Mutating a minibinder against a Lachnospiraceae ferric uptake regulator

The target was the ferric uptake regulator, a Fur family transcriptional regulator from Lachnospiraceae.

Target sequence: MTREYKSKYKAWMQAFFRDNPDRRYSAQEVFGRMSESGMKINLATVYRNLERLCDDEFLQGQKLPEEEEMYYRFLQPGMGCTEHLHLYCAKCGKVIHLNCEFMDEISHHLMKEHGFSIDCGESMLVGLCRECRAATERLKMRPAT

Starting binder sequence: SAEEERYRELQQQLMEVFQELHDGMNGGGSMSEERRRQLMAQAIQLMAEANESYLRMEARRAQ

Predicted starting complex, target first:
């Protein structure tokens, strides 16, 4: 009974993240989506289930320096044992999963030449994707006066 | 702050370099080895600069 009840929350979250593999969500956003679906859950339970899914390596939780709270994203199965640096577009929310092949080379040179390493599986680079960058540049080229 | 703006600029430059590398590996396979090495060198330099910028920001906030 108790395991079946908790399994319903976990199953809902797994389906939600699997259906949205290229987006990041905070616990507040997941809570809102679950509440809108008619599910009776409190925020503390949402946090616990999100962290459990992180422990299972189904999700990755990350808080970027400029963010006020933790965000969670789907870790796609079948990418092998190689972790990826992820690109996040702050405007459209797209996540691009970089191939770790060149990241291994970069990580080697960073350690050798600069004395630090990156954790590709937990690292996310934030900026504007090509499309959002181009749209922003077109706006800047218009006369302001 | 100016250091926060520099860090964001470095992140955007890194985003563009990494997106070009990604597209070159997953596209029609048109990226030359010379261009790949150039982008890799740019990424390494930018990541080192971003790490230094980040550490300076963290040092200021800890005070």
């Amino acid at each position: 009974m108790t395991r079946e009840y908790k399994s319903k929350y976990k199953a809902w979250m797994q389906a939600f993240f699997r259906d949205n593999p290229d987006r990041r969500y905070s616990a507040q956003e997941v809570f809102g989506r679950m509440s809108e679906s008619g599910m009776k859950i409190n925020l503390a339970t949402v946090y616990r289930n999100l962290e459990r899914l992180c422990d299972d390596e189904f999700l990755q939780g990350q808080k970027l320096p400029e963010e006020e709270e933790m965000y969670y994203r789907f870790l796609q199965p079948g990418m092998g044992c190689t972790e990826h640096l992820h690109l996040y577009c702050a405007k459209c929310g797209k996540v691009i999963h970089l191939n770790c092949e060149f990241m291994d080379e970069i990580s080697h040179h960073l350690m050798k030449e600069h004395g630090f390493s990156i954790d590709c599986g937990e690292s996310m680079l934030v900026g504007l994707c090509r499309e959002c960058r181009a749209a922003t540049e077109r706006l800047k080229m218009r006369p302001a006066t | 702050s100016a250091e926060e703006e520099r860090y964001r600029e470095l992140q955007q430059q890194l985003m563009e370099v990494f997106q070009e590398l990604h597209d070159g590996m997953n596209g029609g396979g048109s990226m030359s080895e010379e261009r790949r090495r150039q982008l890799m060198a740019q990424a390494i330099q930018l990541m080192a600069e971003a790490n230094e910028s980040y550490l300076r920001m963290e040092a200021r906030r800890a005070q």

All structures and outcomes here came from computational prediction, and none was measured in an experiment.

1. The binder mutations Leu14→Phe and Met47→Tyr lowered predicted affinity relative to the starting design. Leu14, on the binder's first helix, had rested against target Leu125, while Met47, on the second, met target Leu110 and Ile118. The mutant could not be placed reliably, so its contacts were unknown. Rigid aromatic rings may have fitted these aliphatic surfaces poorly. The starting design remained the running best.

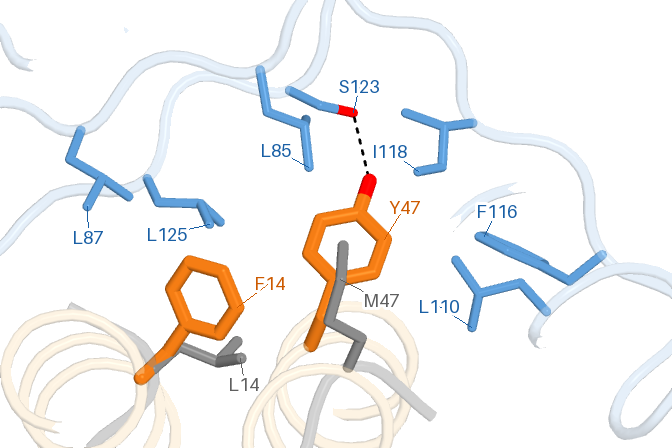
Leu14→Phe and Met47→Tyr with target Leu110, Ile118 and Leu125, showing old side chains in gray, new ones in orange and target residues in blue. Dashes in these pictures mark polar contacts in a single prediction; the discussion ignores those that don't recur across predictions.

2. With Gln19→Leu and Glu58→Arg, predicted binding was essentially unchanged. Gln19, on the first helix, had touched target Ile96 and Arg130 and hydrogen bonded to the Arg130 backbone. Leucine met target Leu87 and Cys129 instead, and binder Met15 gained target Leu125 and Val126, so new packing may have offset the lost bond. Position 58 made no lasting contact in either form. Neither mutation was kept.

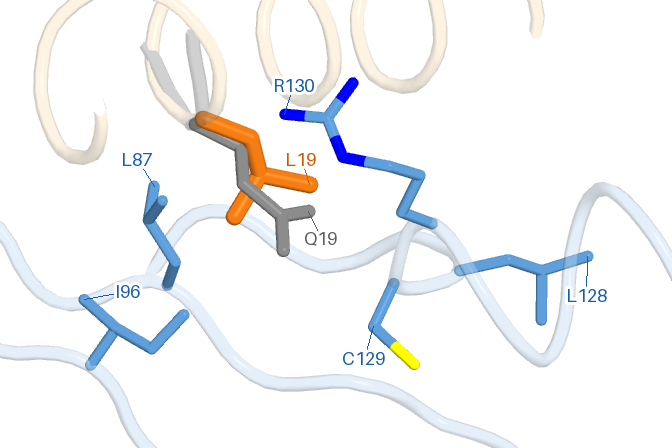
Gln19→Leu beside target Leu87, Ile96, Cys129 and Arg130.

3. Leu14→Glu together with Ile44→Arg made the modelled interaction weaker. Ile44, on the second helix, had lain against target Ile106 and His109, and Leu14 against target Leu125. No dependable binding arrangement emerged for the mutant. Putting charges at largely nonpolar contacts probably carried a desolvation cost, though the two effects could not be separated. Both mutations were dropped.

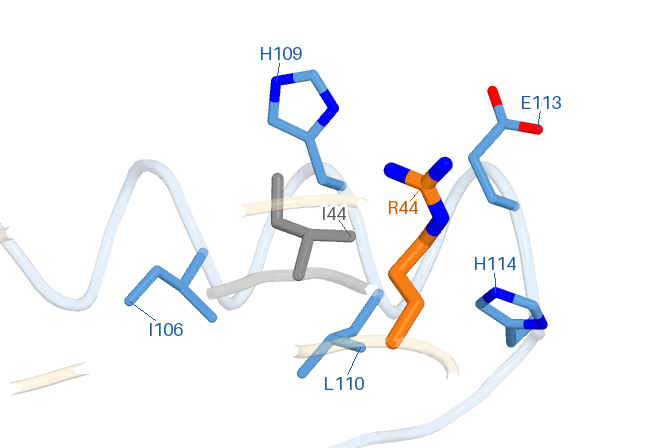
Ile44→Arg with target Ile106, His109 and Leu110.

4. Met15→Phe increased predicted affinity. From the first helix, methionine had contacted target Leu87, Tyr88, Gly127 and Leu128. Phenylalanine retained these and added target Cys89, Leu125, Val126 and Cys129. Its broad, flat ring plausibly covered these strands and the adjoining loop more fully, with the lack of a side chain at Gly127 allowing a close approach. This design became the running best.

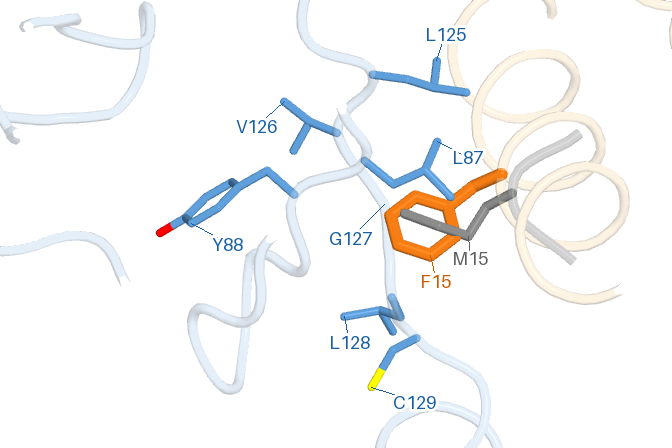
Met15→Phe with target Leu87, Tyr88 and the stretch from Leu125 to Cys129.

5. After Phe15→Leu and Phe18→Asp, predicted affinity fell sharply. Binder Phe18, a helical turn from Phe15, had occupied a hydrophobic patch that included target Leu85, Leu87, Leu98 and Phe102. The mutant's position on the target was uncertain. A carboxylate would be costly to bury there, and losing the ring at 15 may have added to the damage. The running best stayed as it was.

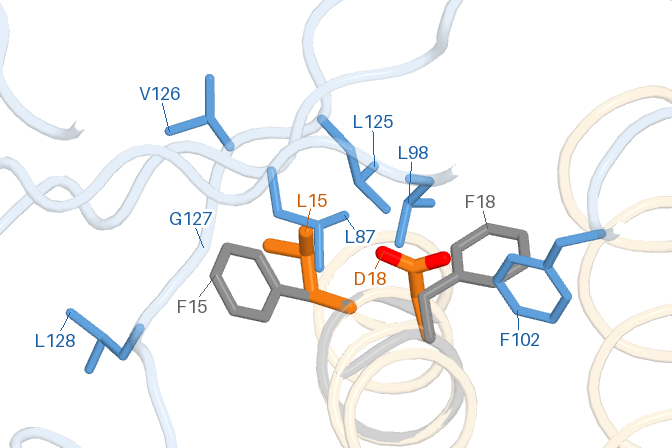
Phe15→Leu and Phe18→Asp, overlaid on the earlier design's pose, with target Leu87, Leu98, Phe102 and Leu125.

6. Met25→Glu and Met40→Val improved predicted binding. Position 25, late in the first helix, still touched target Phe102 as glutamate. On the second helix, valine kept target Glu105 but gave up methionine's contacts with target Phe102 and Ile106. Meanwhile, binder His22 gained a hydrogen bond to the backbone of target His97. That bond may have helped, but the mutated residues' own contacts did not explain the gain. Both mutations were carried forward.

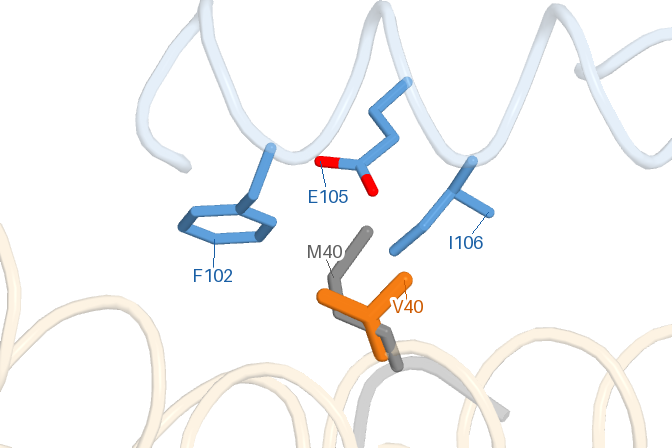
Met40→Val next to target Phe102, Glu105 and Ile106.

7. The Gln19→Phe design was inferior by the score and was set aside. Glutamine had packed against target Ile96, Cys129 and Arg130 while hydrogen bonding to the Arg130 backbone. Phenylalanine touched target Leu87 and Ile96, but its ring could not replace that bond, and binder Phe15 lost target Cys89. This site appeared to value a polar anchor over extra hydrophobic bulk.

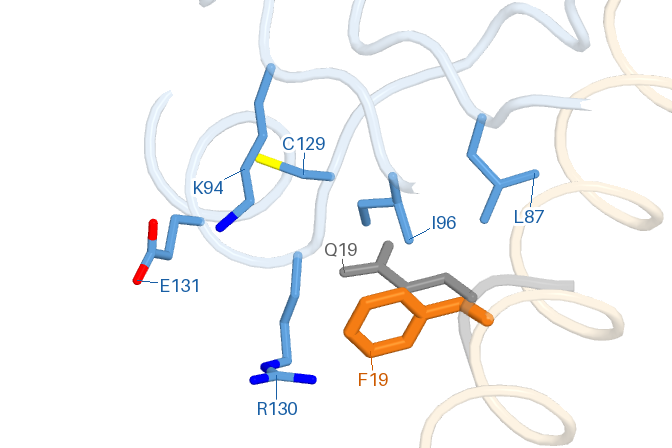
Gln19→Phe among target Leu87, Ile96, Cys129 and Arg130.

8. Leu14→Phe, this time alone, caused a large decrease in predicted affinity. The ring still met target Leu125, as leucine had, but neighbouring binder Phe15 lost touch with target Cys89. The bulkier residue may have shifted the helix, although so small a contact change did not account for so large a drop. Leu14 was retained.

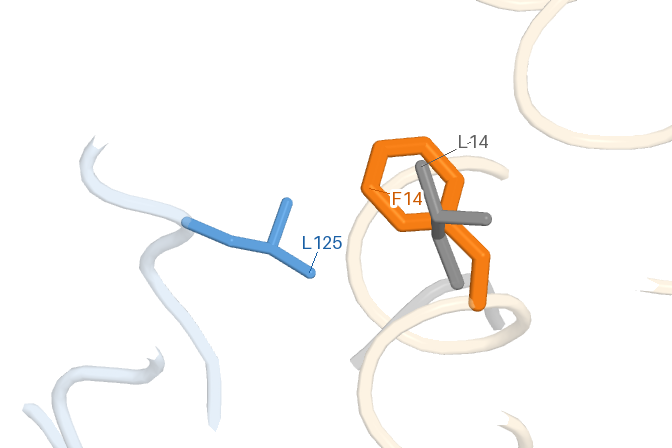
Leu14→Phe beside target Leu125.

9. Combining Phe15→Leu with Gln19→Asp made the modelled interaction much weaker. The pair removed both the ring spanning target Leu87 and Gly127 and the amide bonded to the backbone of target Arg130. The prediction gave no trustworthy placement for the new side chains. Both designs containing Leu15 had fared very poorly, but each also introduced an aspartate, so leucine's share was unclear. The running best was unchanged.

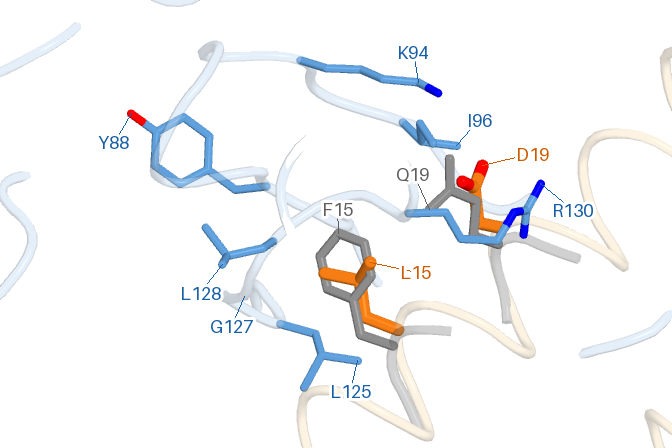
Phe15→Leu and Gln19→Asp with target Tyr88, Ile96, Gly127 and Arg130.

10. Gln19→Leu on its own reduced predicted binding. Leucine only grazed target Leu87, Ile96 and Arg130, and glutamine's hydrogen bond was gone. Binder Phe15 also lost target Cys89, and binder His22 lost its bond to target His97. The same mutation had been tolerated in design 2, alongside Glu58→Arg, perhaps because the flexible Met15 then present could compensate. Gln19 stayed.

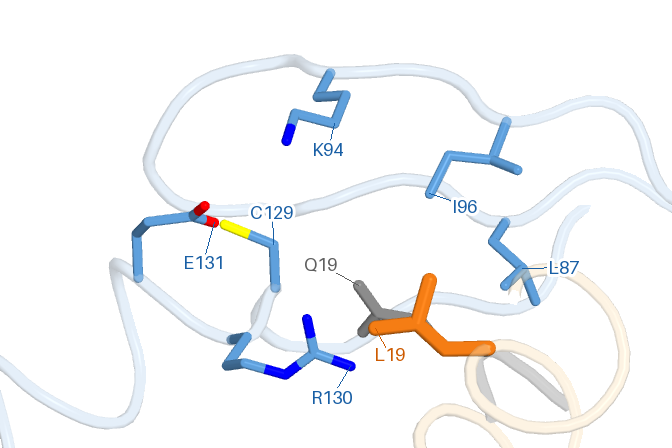
Gln19→Leu with target Leu87, Ile96 and Arg130.

11. With Ala48→Val and Asn51→Arg, both on the second helix, predicted affinity rose. Valine kept alanine's contact with target His114 and also reached target Phe116, which position 51 touched before and after. Elsewhere, binder Glu16 gained packing against target Arg133 and binder Glu25 bonded to the backbone of target Glu101, while binder His22 lost its backbone bond. Fuller coverage of Phe116 was a plausible explanation, though neither mutation was tested alone. Both joined the running best.

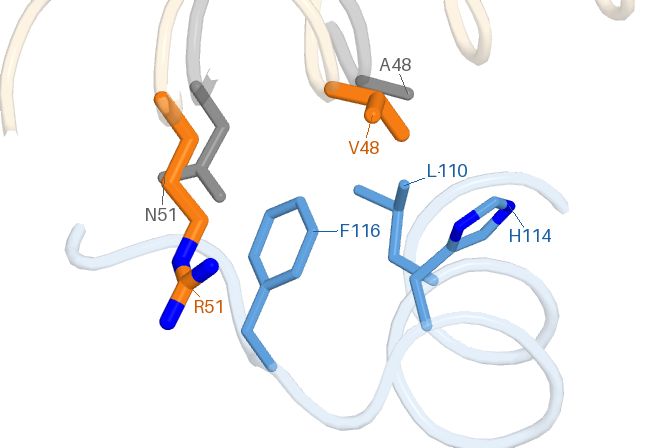
Ala48→Val and Asn51→Arg near target Leu110, His114 and Phe116.

12. Gln12→Ala plus Arg51→Pro decreased predicted affinity. Gln12, on the first helix, had hydrogen bonded to the backbone of target Leu128 and packed against that residue and target Arg133. Arg51 had leaned on target Phe116. Neither replacement held a consistent contact, and proline may also have distorted the second helix. Binder Glu25 gained a backbone bond to target Phe102, but binder Phe15 lost target Cys89. The design was discarded.

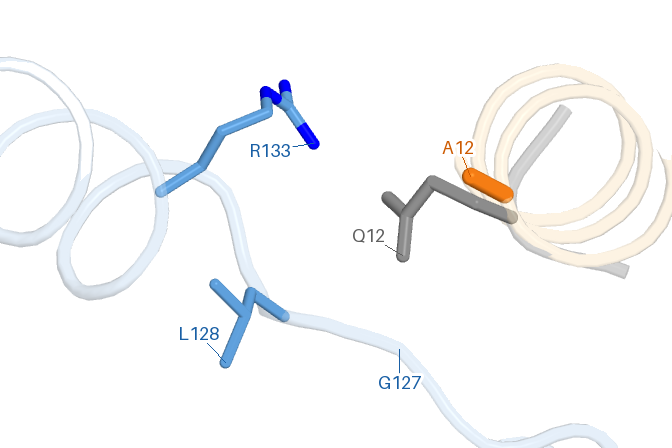
Gln12→Ala with target Gly127, Leu128 and Arg133.

13. Phe15→Met, Glu25→Met and Val48→Ala, all reversions to starting residues, weakened the modelled interaction. Position 15 lost target Cys89, Val126, Leu128 and Cys129, and position 48 lost target Phe116. Position 25 exchanged its contacts with target Cys100 and Glu101 for target Phe102. The result agreed with the benefit of Phe15 in design 4, but did not isolate any one reversion. None was kept.

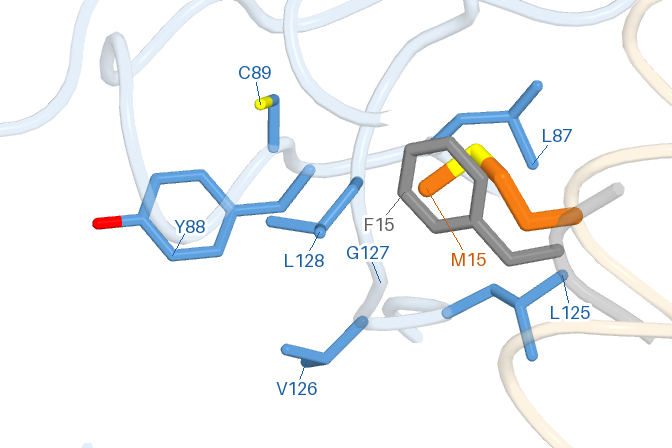
Phe15→Met with target Leu87, Tyr88, Cys89 and Leu125 through Leu128.

14. Gln11→Arg left predicted affinity about the same. Arginine preserved this first-helix position's contact with target Leu125 and added a salt bridge to Glu66 in a target loop. Salt bridges often yield little net benefit, because both charges give up water and mobility, and that may have applied here. The running best kept Gln11.

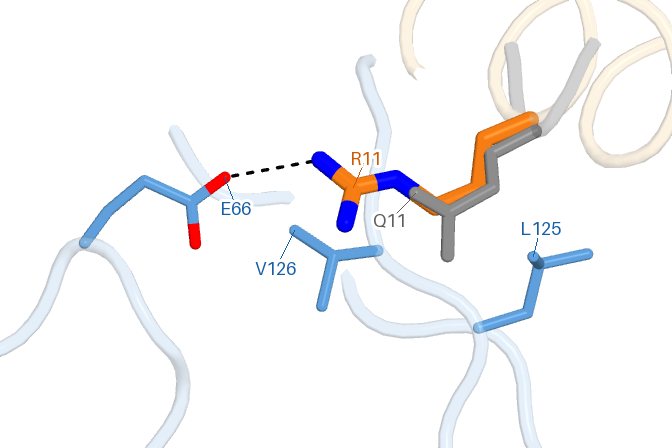
Gln11→Arg with target Glu66, Leu125 and Val126.

15. The design carrying Phe18→Leu and Met47→Leu was superior by the score. Leu18 held on to target Leu87 and Leu98 but lost target Leu85, Phe102, Met103 and Leu125. Leu47 kept target Leu110 and lost target Ile118. These sparser contacts did not explain the improvement. Leucine suits helices and stays hydrophobic, unlike the aspartate tried at 18, so it may have fitted with less strain. Both mutations were adopted.

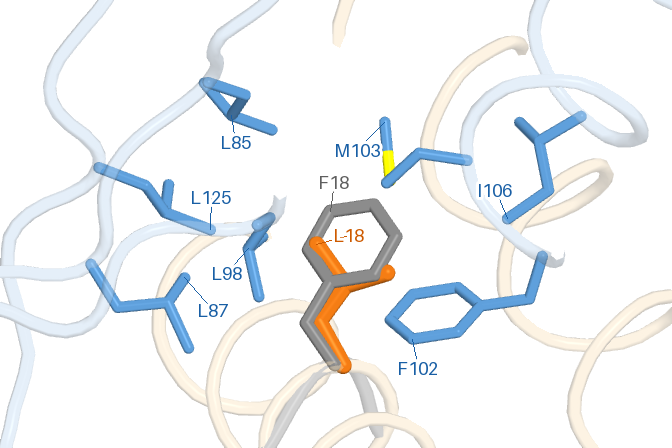
Phe18→Leu among target Leu85, Leu87, Leu98, Phe102 and Met103.

16. With Leu21→Gly, Ser30→Asn and Tyr54→Arg, the modelled interaction got stronger. Leu21, on the first helix, had pressed against target Phe102. Glycine hardly reached it, but binder Arg36, Leu39 and Val40 now packed there, suggesting that the vacated space let the second helix close around the ring. Asn30, in the binder's loop, had no steady contact, and Arg54 only brushed target Glu122. Binder Gln19 and His22 lost packing against target Arg130 and Phe102, respectively. All three mutations were kept, with their separate contributions unresolved.

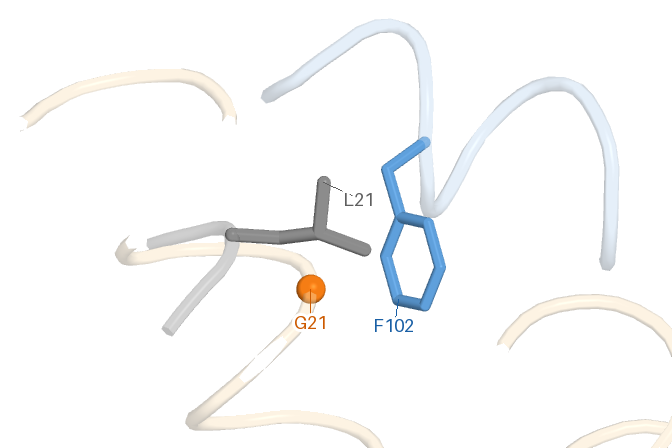
Leu21→Gly beside target Phe102.

Design 16 was the best overall, with a confidently modelled interface and far higher predicted affinity than the starting design.

Final binder sequence: SAEEERYRELQQQLFEVLQEGHDGENGGGNMSEERRRQLVAQAIQLLVEARESRLRMEARRAQ

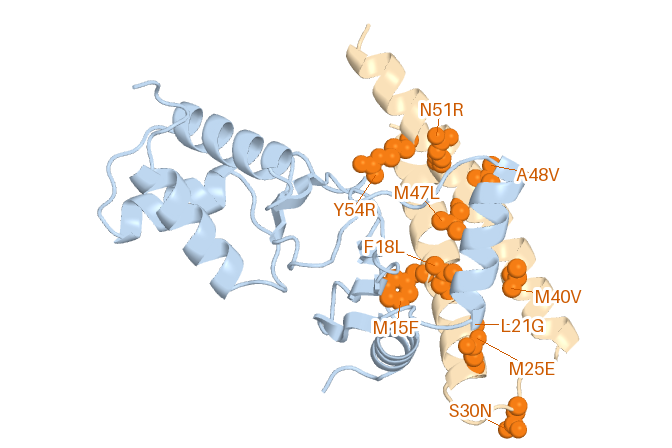
The whole final complex, with the target in pale blue, the binder in pale orange and side chains that differ from the start as orange spheres.

For this target, the predictions favored a hydrophobic center on the binder's first helix. Phe15 had the clearest support, spreading across the target strands around Leu87 and Gly127, with leucines beside it at 14 and 18. Polar binder residues anchored the edges: Gln12, Gln19 and Glu25 hydrogen bonded to target backbone, while Glu16 and Asp23 formed salt bridges with target Arg133 and Arg130.

On the second helix, the predictions favored modest aliphatic side chains, with Val40, Ile44, Leu47 and Val48 following the target helix from Phe102 to His114, and the longer Arg51 reaching target Phe116. Glycine at binder position 21 appeared to leave room around target Phe102. These preferences were less certain because they came from combined mutations.

The clearest things to avoid in the binder were phenylalanine at 14 and, with Phe15 present, hydrophobic replacements for Gln19. Predicted binding was also reduced in combinations that put charges at 14, 18, 19 or 44, removed the ring at 15, or paired the loss of Gln12 with proline at 51.